A glutamine near the end of a helix is the most distinctive feature of this site: a polar side chain beside greasy neighbours, able both to hydrogen-bond and to be covered. The target is a uracil DNA glycosylase superfamily protein from Spirosoma, and members of this superfamily typically remove uracil from DNA. The binder is a nanobody. Every structure and ranking below is computed, not measured at the bench, so whether any design really binds is unknown.

Target sequence: MQEPFFEPWVGENYPSQAPKILVLGESHYGKPEWYTPAFTQYVVKDWALCQKGSSPFFTKIAKILLGKPYEWISLEEEHKLWNRVAFYNYVQQFVGDGPRMRPTPEMWAEAEEALDYVIAQLTPDIVIVTGKELGYHVGTFEKKYTGPAKFCYWTHPSARAFKKEDAVKAFDEAKNNYAK

Starting nanobody, the first incumbent: QVQLQESGGGLVQAGGSLRLSCAASERTVSIYNMGWFRQGPGKEREFAAAINRNGRYTYYADSVKGRFTISRDNDKNTVYLQMNSLKPDDTAVYYCAASNSLLLSRLIKGFRADYWGQGTQVTVSS

This is the structural model for those sequences.
Amino acid sequence: MQEPFFEPWVGENYPSQAPKILVLGESHYGKPEWYTPAFTQYVVKDWALCQKGSSPFFTKIAKILLGKPYEWISLEEEHKLWNRVAFYNYVQQFVGDGPRMRPTPEMWAEAEEALDYVIAQLTPDIVIVTGKELGYHVGTFEKKYTGPAKFCYWTHPSARAFKKEDAVKAFDEAKNNYAK
Amino acid sequence: QVQLQESGGGLVQAGGSLRLSCAASERTVSIYNMGWFRQGPGKEREFAAAINRNGRYTYYADSVKGRFTISRDNDKNTVYLQMNSLKPDDTAVYYCAASNSLLLSRLIKGFRADYWGQGTQVTVSS
Repeated sequence: MQEPFFEPWVGENYPSQAPKILVLGESHYGKPEWYTPAFTQYVVKDWALCQKGSSPFFTKIAKILLGKPYEWISLEEEHKLWNRVAFYNYVQQFVGDGPRMRPTPEMWAEAEEALDYVIAQLTPDIVIVTGKELGYHVGTFEKKYTGPAKFCYWTHPSARAFKKEDAVKAFDEAKNNYAK
Repeated sequence: QVQLQESGGGLVQAGGSLRLSCAASERTVSIYNMGWFRQGPGKEREFAAAINRNGRYTYYADSVKGRFTISRDNDKNTVYLQMNSLKPDDTAVYYCAASNSLLLSRLIKGFRADYWGQGTQVTVSS
């Protein structure tokens, strides 16, 4: 069983939540000198906790999980949301300098083992999968998965094809079916 | 914050067995990866065994693999180290440790425990 290289973000209030929610992004991009186990922590602090600025990816997810998909949310509300959930990017290596570069088959295979470890550690009730190509790979994992977590598939929140209505519907279905 | 208290140490003849317990206070132990470390006379503290939050994954130092078994009972808020086939080289103060990190390797490689017990002495006579 292989641990993820990038330590997942785990909100300080995650253990007390019902449902426990794990959000999966796809990939980190960056230069070799940024390759550190702590990189996901910096990404969340900088862009989800807005220490450097906001990101549509993190903000749109927060709005939907807060039940406010069409409303403005405060920094305090967004901070509280990200302290309630876990997050990491599925692919465990830097893919390249930018998002046009795609993960290799070897990177996808490594990622599958890491997801198994993370789910065993965090025991999420709902896993939110953010991206179409990511969804194909996680869907393959889910077919052989025998645990209780419900997988919730979205298009990428920053993509032009992203529709909040679809993401809300998928999330509502997962919420209604967890713990059966 | 969690406070950890080891028990079960003592004197045992080589080839014998002991079972160490680590009881946690104030918080459920189930939110931590847990480990056992030991420090022999004149030596640095070293890793012995680790177990993840739900007990599915265990890891052992090569020096104890096959002889020691780590386990946990989250309902009793307790972690155990069963030590069999004990050798004089196993003589040490044994420490229970807990980590907030999701990654078991952080506990193993860096002594990156967030909380430590006070230790229990194990002495193995020849």

Residues are numbered sequentially along each chain, not by an antibody scheme. The glutamine is target Gln121. In the starting model, binder Asn33 (CDR1) and Asn52 (CDR2) hydrogen-bond to it, as does the backbone of Leu102 (CDR3). The rest of CDR3 runs along the target's N-terminal segment, where Leu103 covers Glu3, Pro4 and Glu7, and Arg106 forms a salt bridge with Glu7.

Leu102 sits in the middle of CDR3. How does the design with L102P rank against the incumbent?

Result: it ranks lower, and the incumbent stays. Leu102 lies against target Pro8, Val118, Gln121 and Leu122, while its backbone hydrogen-bonds to Glu7, Tyr117 and Gln121. With Pro102 the predicted placement is too uncertain to read contacts from. A likely reason is that proline's rigid ring disturbs a backbone this loop relies on.

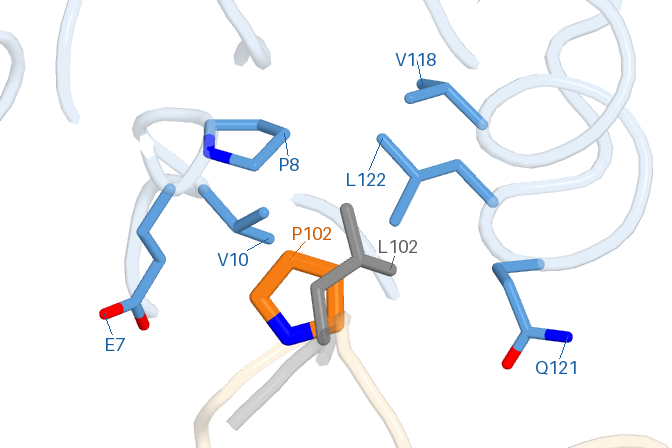
Close-up of L102P, with the old side chain gray, the new one orange and target residues Glu7, Pro8, Val10, Val118, Gln121 and Leu122 blue. Throughout, dashed lines are the polar contacts of just the one model drawn; the discussion ignores those that don't recur across predictions.

At the same position, what does L102I do?

Result: this design ranks higher, so Ile102 is carried forward. Isoleucine still covers Pro8, Gln121 and Leu122 and keeps backbone hydrogen bonds to Tyr117 and Gln121, but the contact with Val118 and the backbone bond to Glu7 are gone. The contacts alone don't explain the gain; perhaps the branched, equally nonpolar side chain simply suits the pocket's shape.

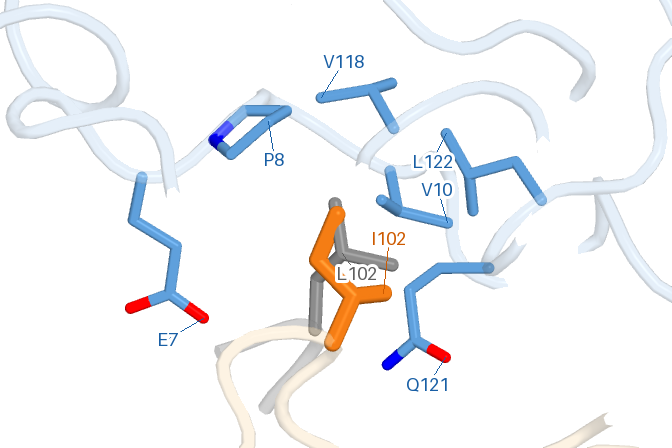
Close-up of L102I, showing target residues Glu7, Pro8, Val10, Val118, Gln121 and Leu122.

Next door in CDR3, does L103T improve on the incumbent?

Result: no, it ranks lower and is dropped. Leu103 rests against target Glu3, Pro4 and Glu7. Thr103 has no confidently predicted placement, so its contacts can't be compared. Threonine is smaller and more polar, which plausibly weakens the cover over Pro4.

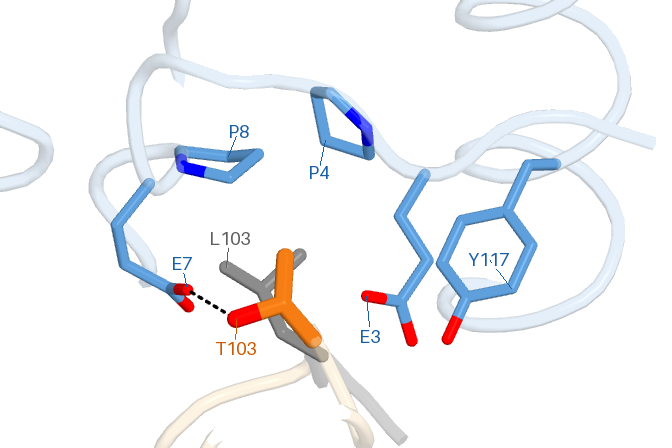
Close-up of L103T, showing target residues Glu3, Pro4, Glu7, Pro8 and Tyr117.

Val29 lies in CDR1, with no lasting contact to the target. Where does V29Q rank?

Result: far higher, and Gln29 joins Ile102 in the incumbent. The new side chain reaches target Pro15, and binder Tyr32 now also lies against Gln121 and Leu122. Glutamine is longer than valine, which probably helps it reach Pro15, though the shift in Tyr32 may matter as much.

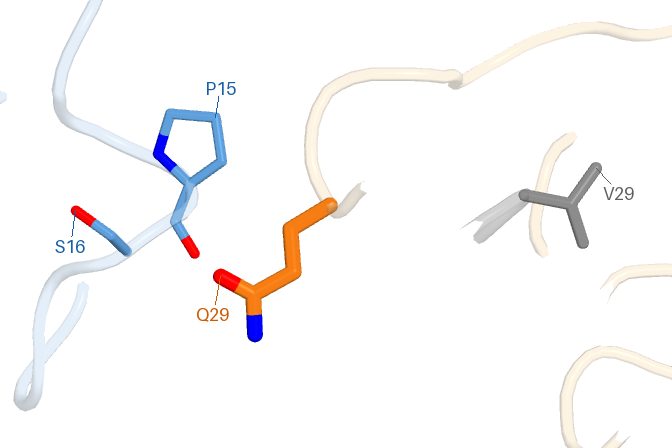
Close-up of V29Q, with the old binder laid onto the new pose and target residues Pro15 and Ser16 drawn.

With Gln29 in place, how does L103T fare?

Result: it again ranks lower, and Leu103 stays. This time the contacts are readable: Thr103 still touches Glu3 and Pro4 and hydrogen-bonds to Glu7, while the backbone of Ile102 gains a hydrogen bond to Glu7. The added polar contacts don't lift the ranking, perhaps because they replace leucine's larger nonpolar surface.

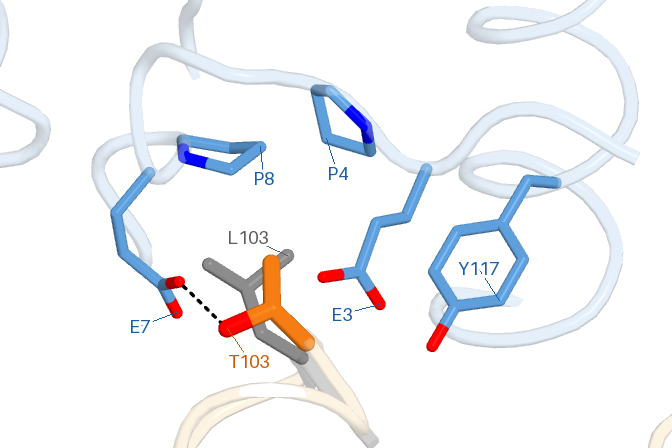
Close-up of L103T in the background containing Gln29, showing target residues Glu3, Pro4, Glu7, Pro8 and Tyr117.

Asn33, in CDR1, faces Gln121. Is N33M a gain or a loss?

Result: a gain; the design ranks higher and Met33 is carried forward. Asn33's hydrogen bond to Gln121 disappears, and Met33 only grazes Tyr117 and Gln121. Around it, Tyr32 reaches Val10, Tyr57 covers Ala120, and Tyr59 hydrogen-bonds to Gln121. In exchange, Gln29 leaves Pro15, Tyr32 leaves Gln121, and Arg53 loses a backbone hydrogen bond to Gln121. The benefit may therefore come from this rearrangement more than from methionine's own contacts.

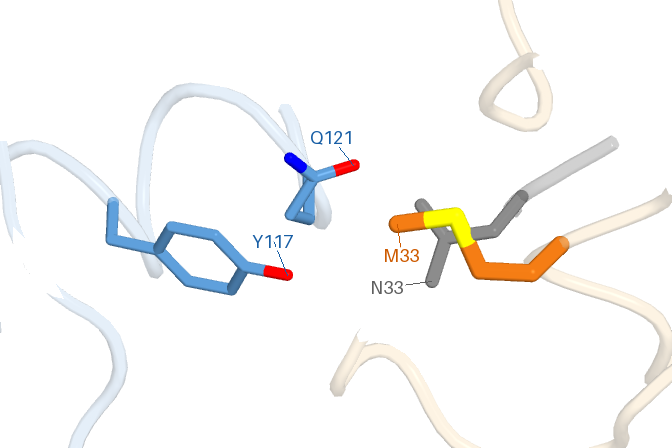
Close-up of N33M, showing target residues Tyr117 and Gln121.

Now that Met33 is present, where does L103T place?

Result: far lower than the incumbent, which keeps Leu103. Thr103 makes the same contacts as before, touching Glu3 and Pro4 and hydrogen-bonding to Glu7, and Ile102 again gains its backbone bond to Glu7. But Leu104 loses a backbone hydrogen bond to Tyr117, and Arg106 loses its salt bridge with Glu7. Those losses plausibly deepen the penalty.

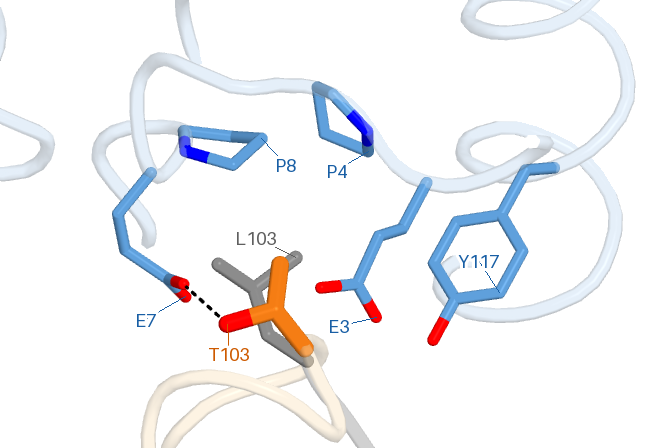
Close-up of L103T in the background containing Met33, showing target residues Glu3, Pro4, Glu7, Pro8 and Tyr117.

Asn52 belongs to CDR2 and also faces Gln121. What happens with N52S?

Result: the design ranks far lower, and Asn52 remains. Asparagine both hydrogen-bonds to Gln121 and lies against it; the shorter serine does little more than graze it. Gln29 regains Pro15, Asn54 bonds to the backbone of Ala120, and Arg56 pairs with Asp116, yet contacts from Tyr32 to Val10, Tyr59 to Gln121 and Ile102 to Val118 are lost. Serine is probably too short to hold Gln121 as asparagine does.

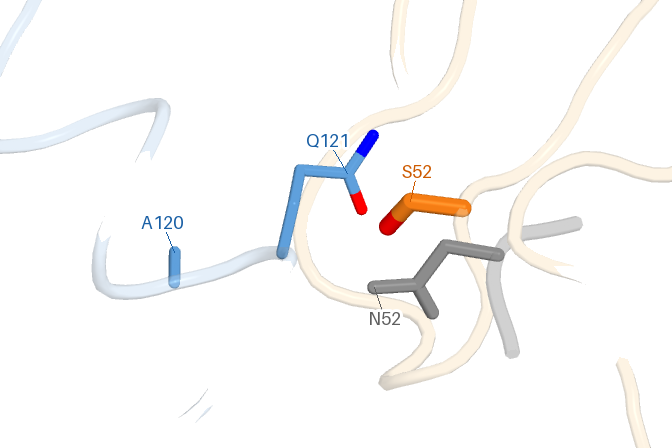
Close-up of N52S, showing target residues Ala120 and Gln121.

Ser105 is near the end of CDR3's contact with the target. Does S105R change the ranking?

Result: barely; it ranks level with the incumbent, which stays unchanged. Ser105 hydrogen-bonds to Glu3 through both its backbone and its side chain. Arg105 keeps the backbone bond, adds a salt bridge with Glu3, and reaches the backbones of Pro4 and Phe5. The opposite charges fit, but the added contacts bring no clear predicted benefit.

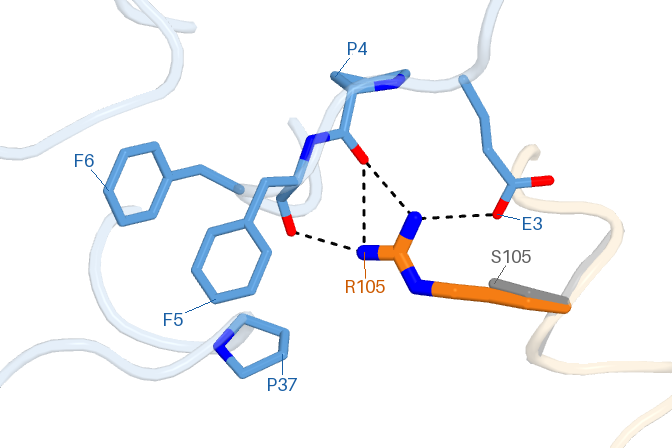
Close-up of S105R, showing target residues Glu3, Pro4, Phe5, Phe6 and Pro37.

Tyr32 sits in CDR1. How does Y32R compare?

Result: it ranks far lower and isn't kept. Tyr32 rests against target Val10 and Leu122, both nonpolar. Arg32 gives no confident placement, so no replacement contacts can be named. A charged side chain is likely a poor match for that greasy pair.

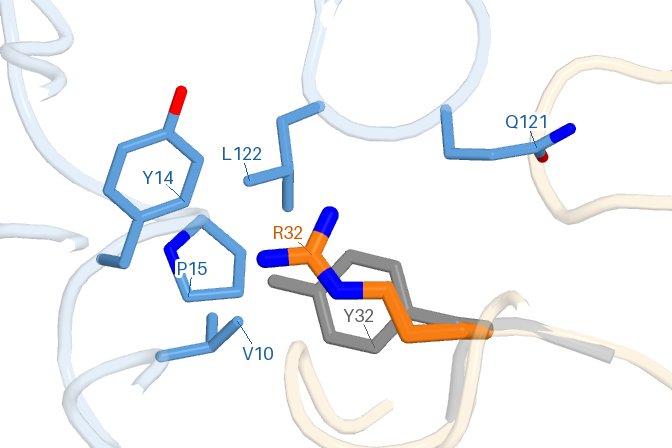
Close-up of Y32R, with the variant laid onto the earlier design's pose and target residues Val10, Tyr14, Pro15, Gln121 and Leu122 drawn.

Could an aromatic ring serve at position 103, as in L103H?

Result: the design ranks lower, so Leu103 stays. His103 still covers Glu3, Pro4 and Glu7, and its side chain adds a hydrogen bond to the backbone of Pro4. Contact is not lost, then; histidine's greater polarity may be what costs it.

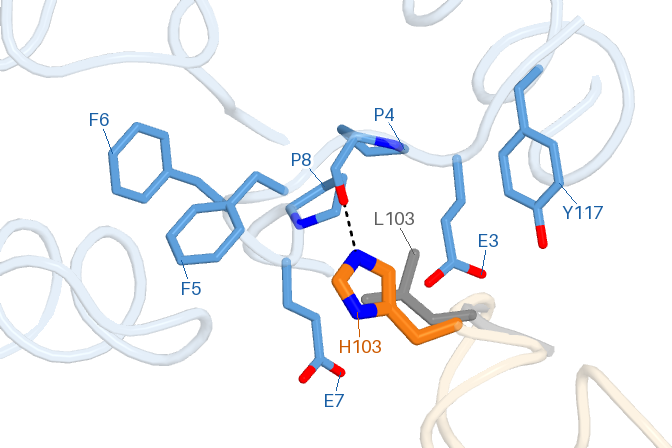
Close-up of L103H, showing target residues Glu3, Pro4, Phe5, Phe6, Glu7, Pro8 and Tyr117.

Leu104 follows in CDR3. What is the effect of L104F?

Result: it ranks lower, and Leu104 is retained. The backbone hydrogen bonds to Glu3 and Tyr117 survive, and Gln29 even regains Pro15. These contacts don't explain the drop; phenylalanine's extra bulk is one possible cause.

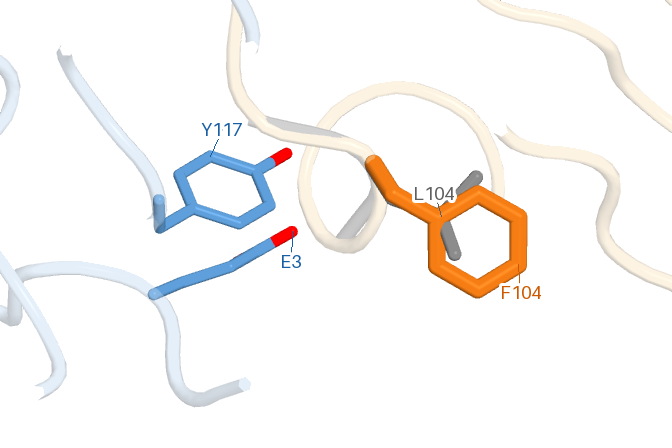
Close-up of L104F, showing target residues Glu3 and Tyr117.

In the current background, would I102L, a return to the original residue, do better?

Result: no, it ranks lower, and Ile102 stays. Leucine trades the contact with Val118 for one with Tyr117, while keeping Pro8, Gln121, Leu122 and the backbone bond to Tyr117. Two side chains of equal size and polarity differ here mainly in shape, so shape is the likely reason.

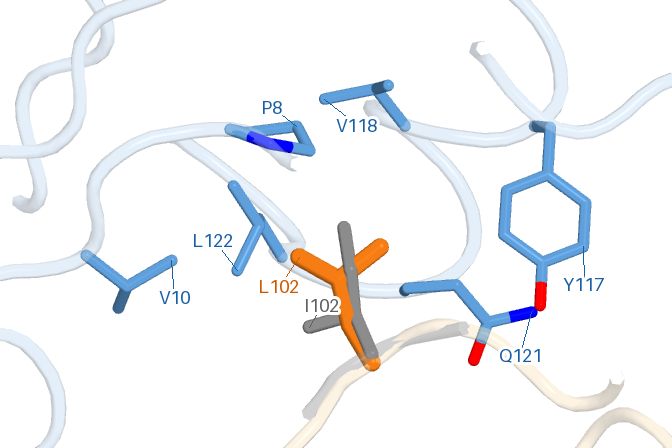
Close-up of I102L, showing target residues Pro8, Val10, Tyr117, Val118, Gln121 and Leu122.

What if Tyr32 is cut down by Y32S?

Result: this design also ranks lower, and Tyr32 is kept. Ser32 makes no lasting contact, leaving Val10 and Leu122 without their aromatic cover. Gln29 regains Pro15, but that doesn't make up the difference. Serine is probably too small and polar for this spot.

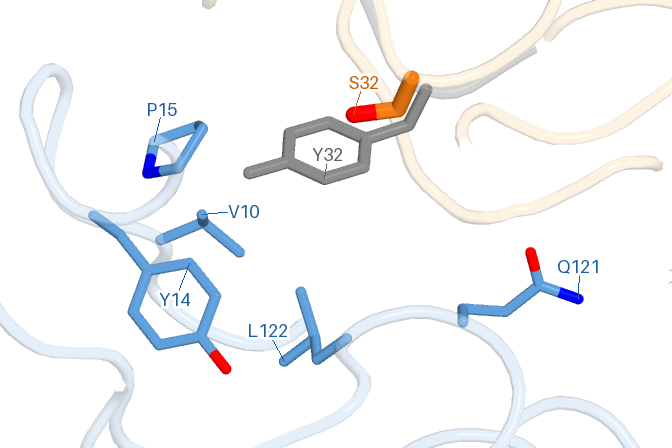
Close-up of Y32S, showing target residues Val10, Tyr14, Pro15, Gln121 and Leu122.

And if position 103 loses its side chain altogether, with L103G?

Result: the design ranks far lower, and the incumbent stands. Gly103 has no confident placement. Without a side chain it can't cover Glu3, Pro4 and Glu7 as leucine does, and the more flexible backbone may add to the problem.

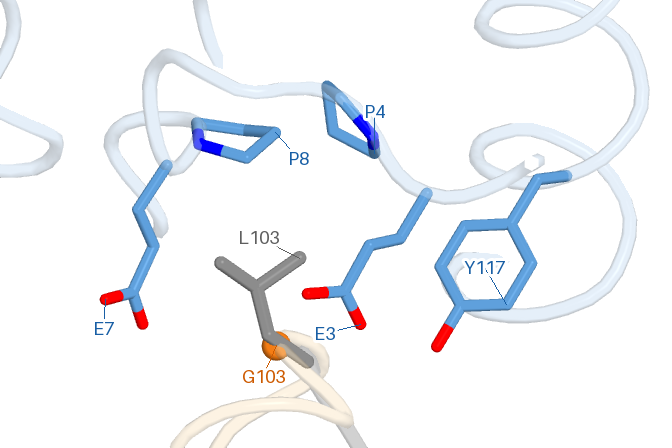
Close-up of L103G, showing target residues Glu3, Pro4, Glu7, Pro8 and Tyr117.

Met33 touches Tyr117 and Gln121 only lightly. Does M33R, which could bond to them, rank higher?

Result: it ranks far lower, and Met33 remains. Arg33 does hydrogen-bond to both residues, but Tyr59 loses its bond to Gln121 and Ile102 its contact with Val118. The large, charged side chain probably disturbs its neighbours more than its new bonds repay.

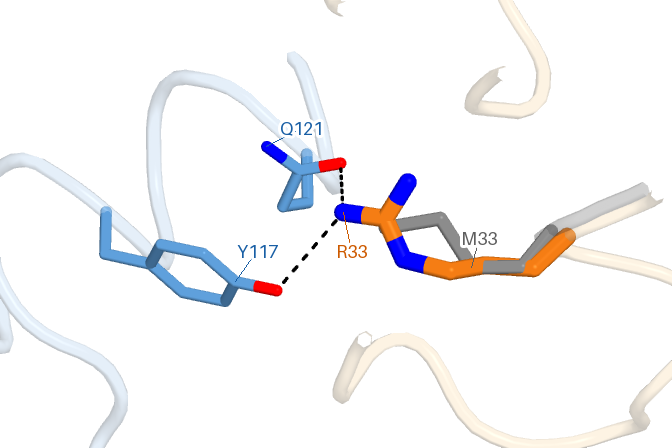
Close-up of M33R, showing target residues Tyr117 and Gln121.

Arg53, in CDR2, lies against Pro15. What does R53K do?

Result: it ranks about even with the incumbent, and Arg53 is kept. Lys53 hardly meets Pro15, but Gln29 moves onto that proline instead. One contact may simply stand in for the other.

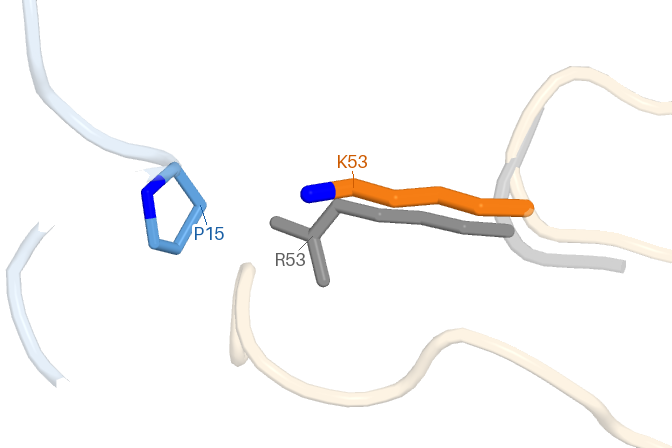
Close-up of R53K, showing target residue Pro15.

The overall best is therefore the incumbent carrying L102I, V29Q and N33M. It ranks far higher than the starting nanobody, and its interface is predicted with confidence.

Final sequence: QVQLQESGGGLVQAGGSLRLSCAASERTQSIYMMGWFRQGPGKEREFAAAINRNGRYTYYADSVKGRFTISRDNDKNTVYLQMNSLKPDDTAVYYCAASNSILLSRLIKGFRADYWGQGTQVTVSS

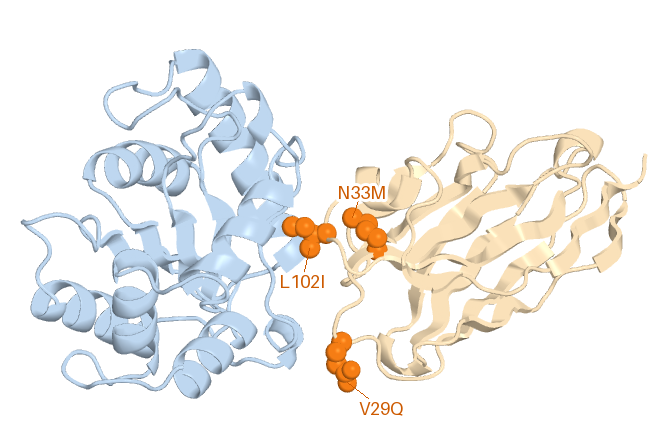
The whole final complex, with the target pale blue, the binder pale orange and the side chains that differ from the start shown as orange spheres.

What does this target want from a binder? The predictions favor a nonpolar CDR3 centre: isoleucine at 102, ahead of leucine and proline, against Pro8, Val118, Gln121 and Leu122, and leucine at 103 over Glu3, Pro4 and Glu7, where threonine, histidine and glycine all rank lower. Leucine at 104 is favored over phenylalanine, for reasons the contacts leave open. Tyrosine at 32 suits Val10 and Leu122; arginine and serine do not. Gln121 is best met by asparagine at 52, while methionine at 33 outranks both asparagine and arginine, so an extra hydrogen bond there is no guarantee of a better design. Glutamine at 29 is favored over valine, though its contact with Pro15 comes and goes and is absent from the final model. Positions 53 and 105 look tolerant, at least of lysine and arginine respectively. Arg106, which pairs with Glu7, was never varied, so its importance is untested. Above all, avoid trading nonpolar cover for polar contacts at 32 and 103.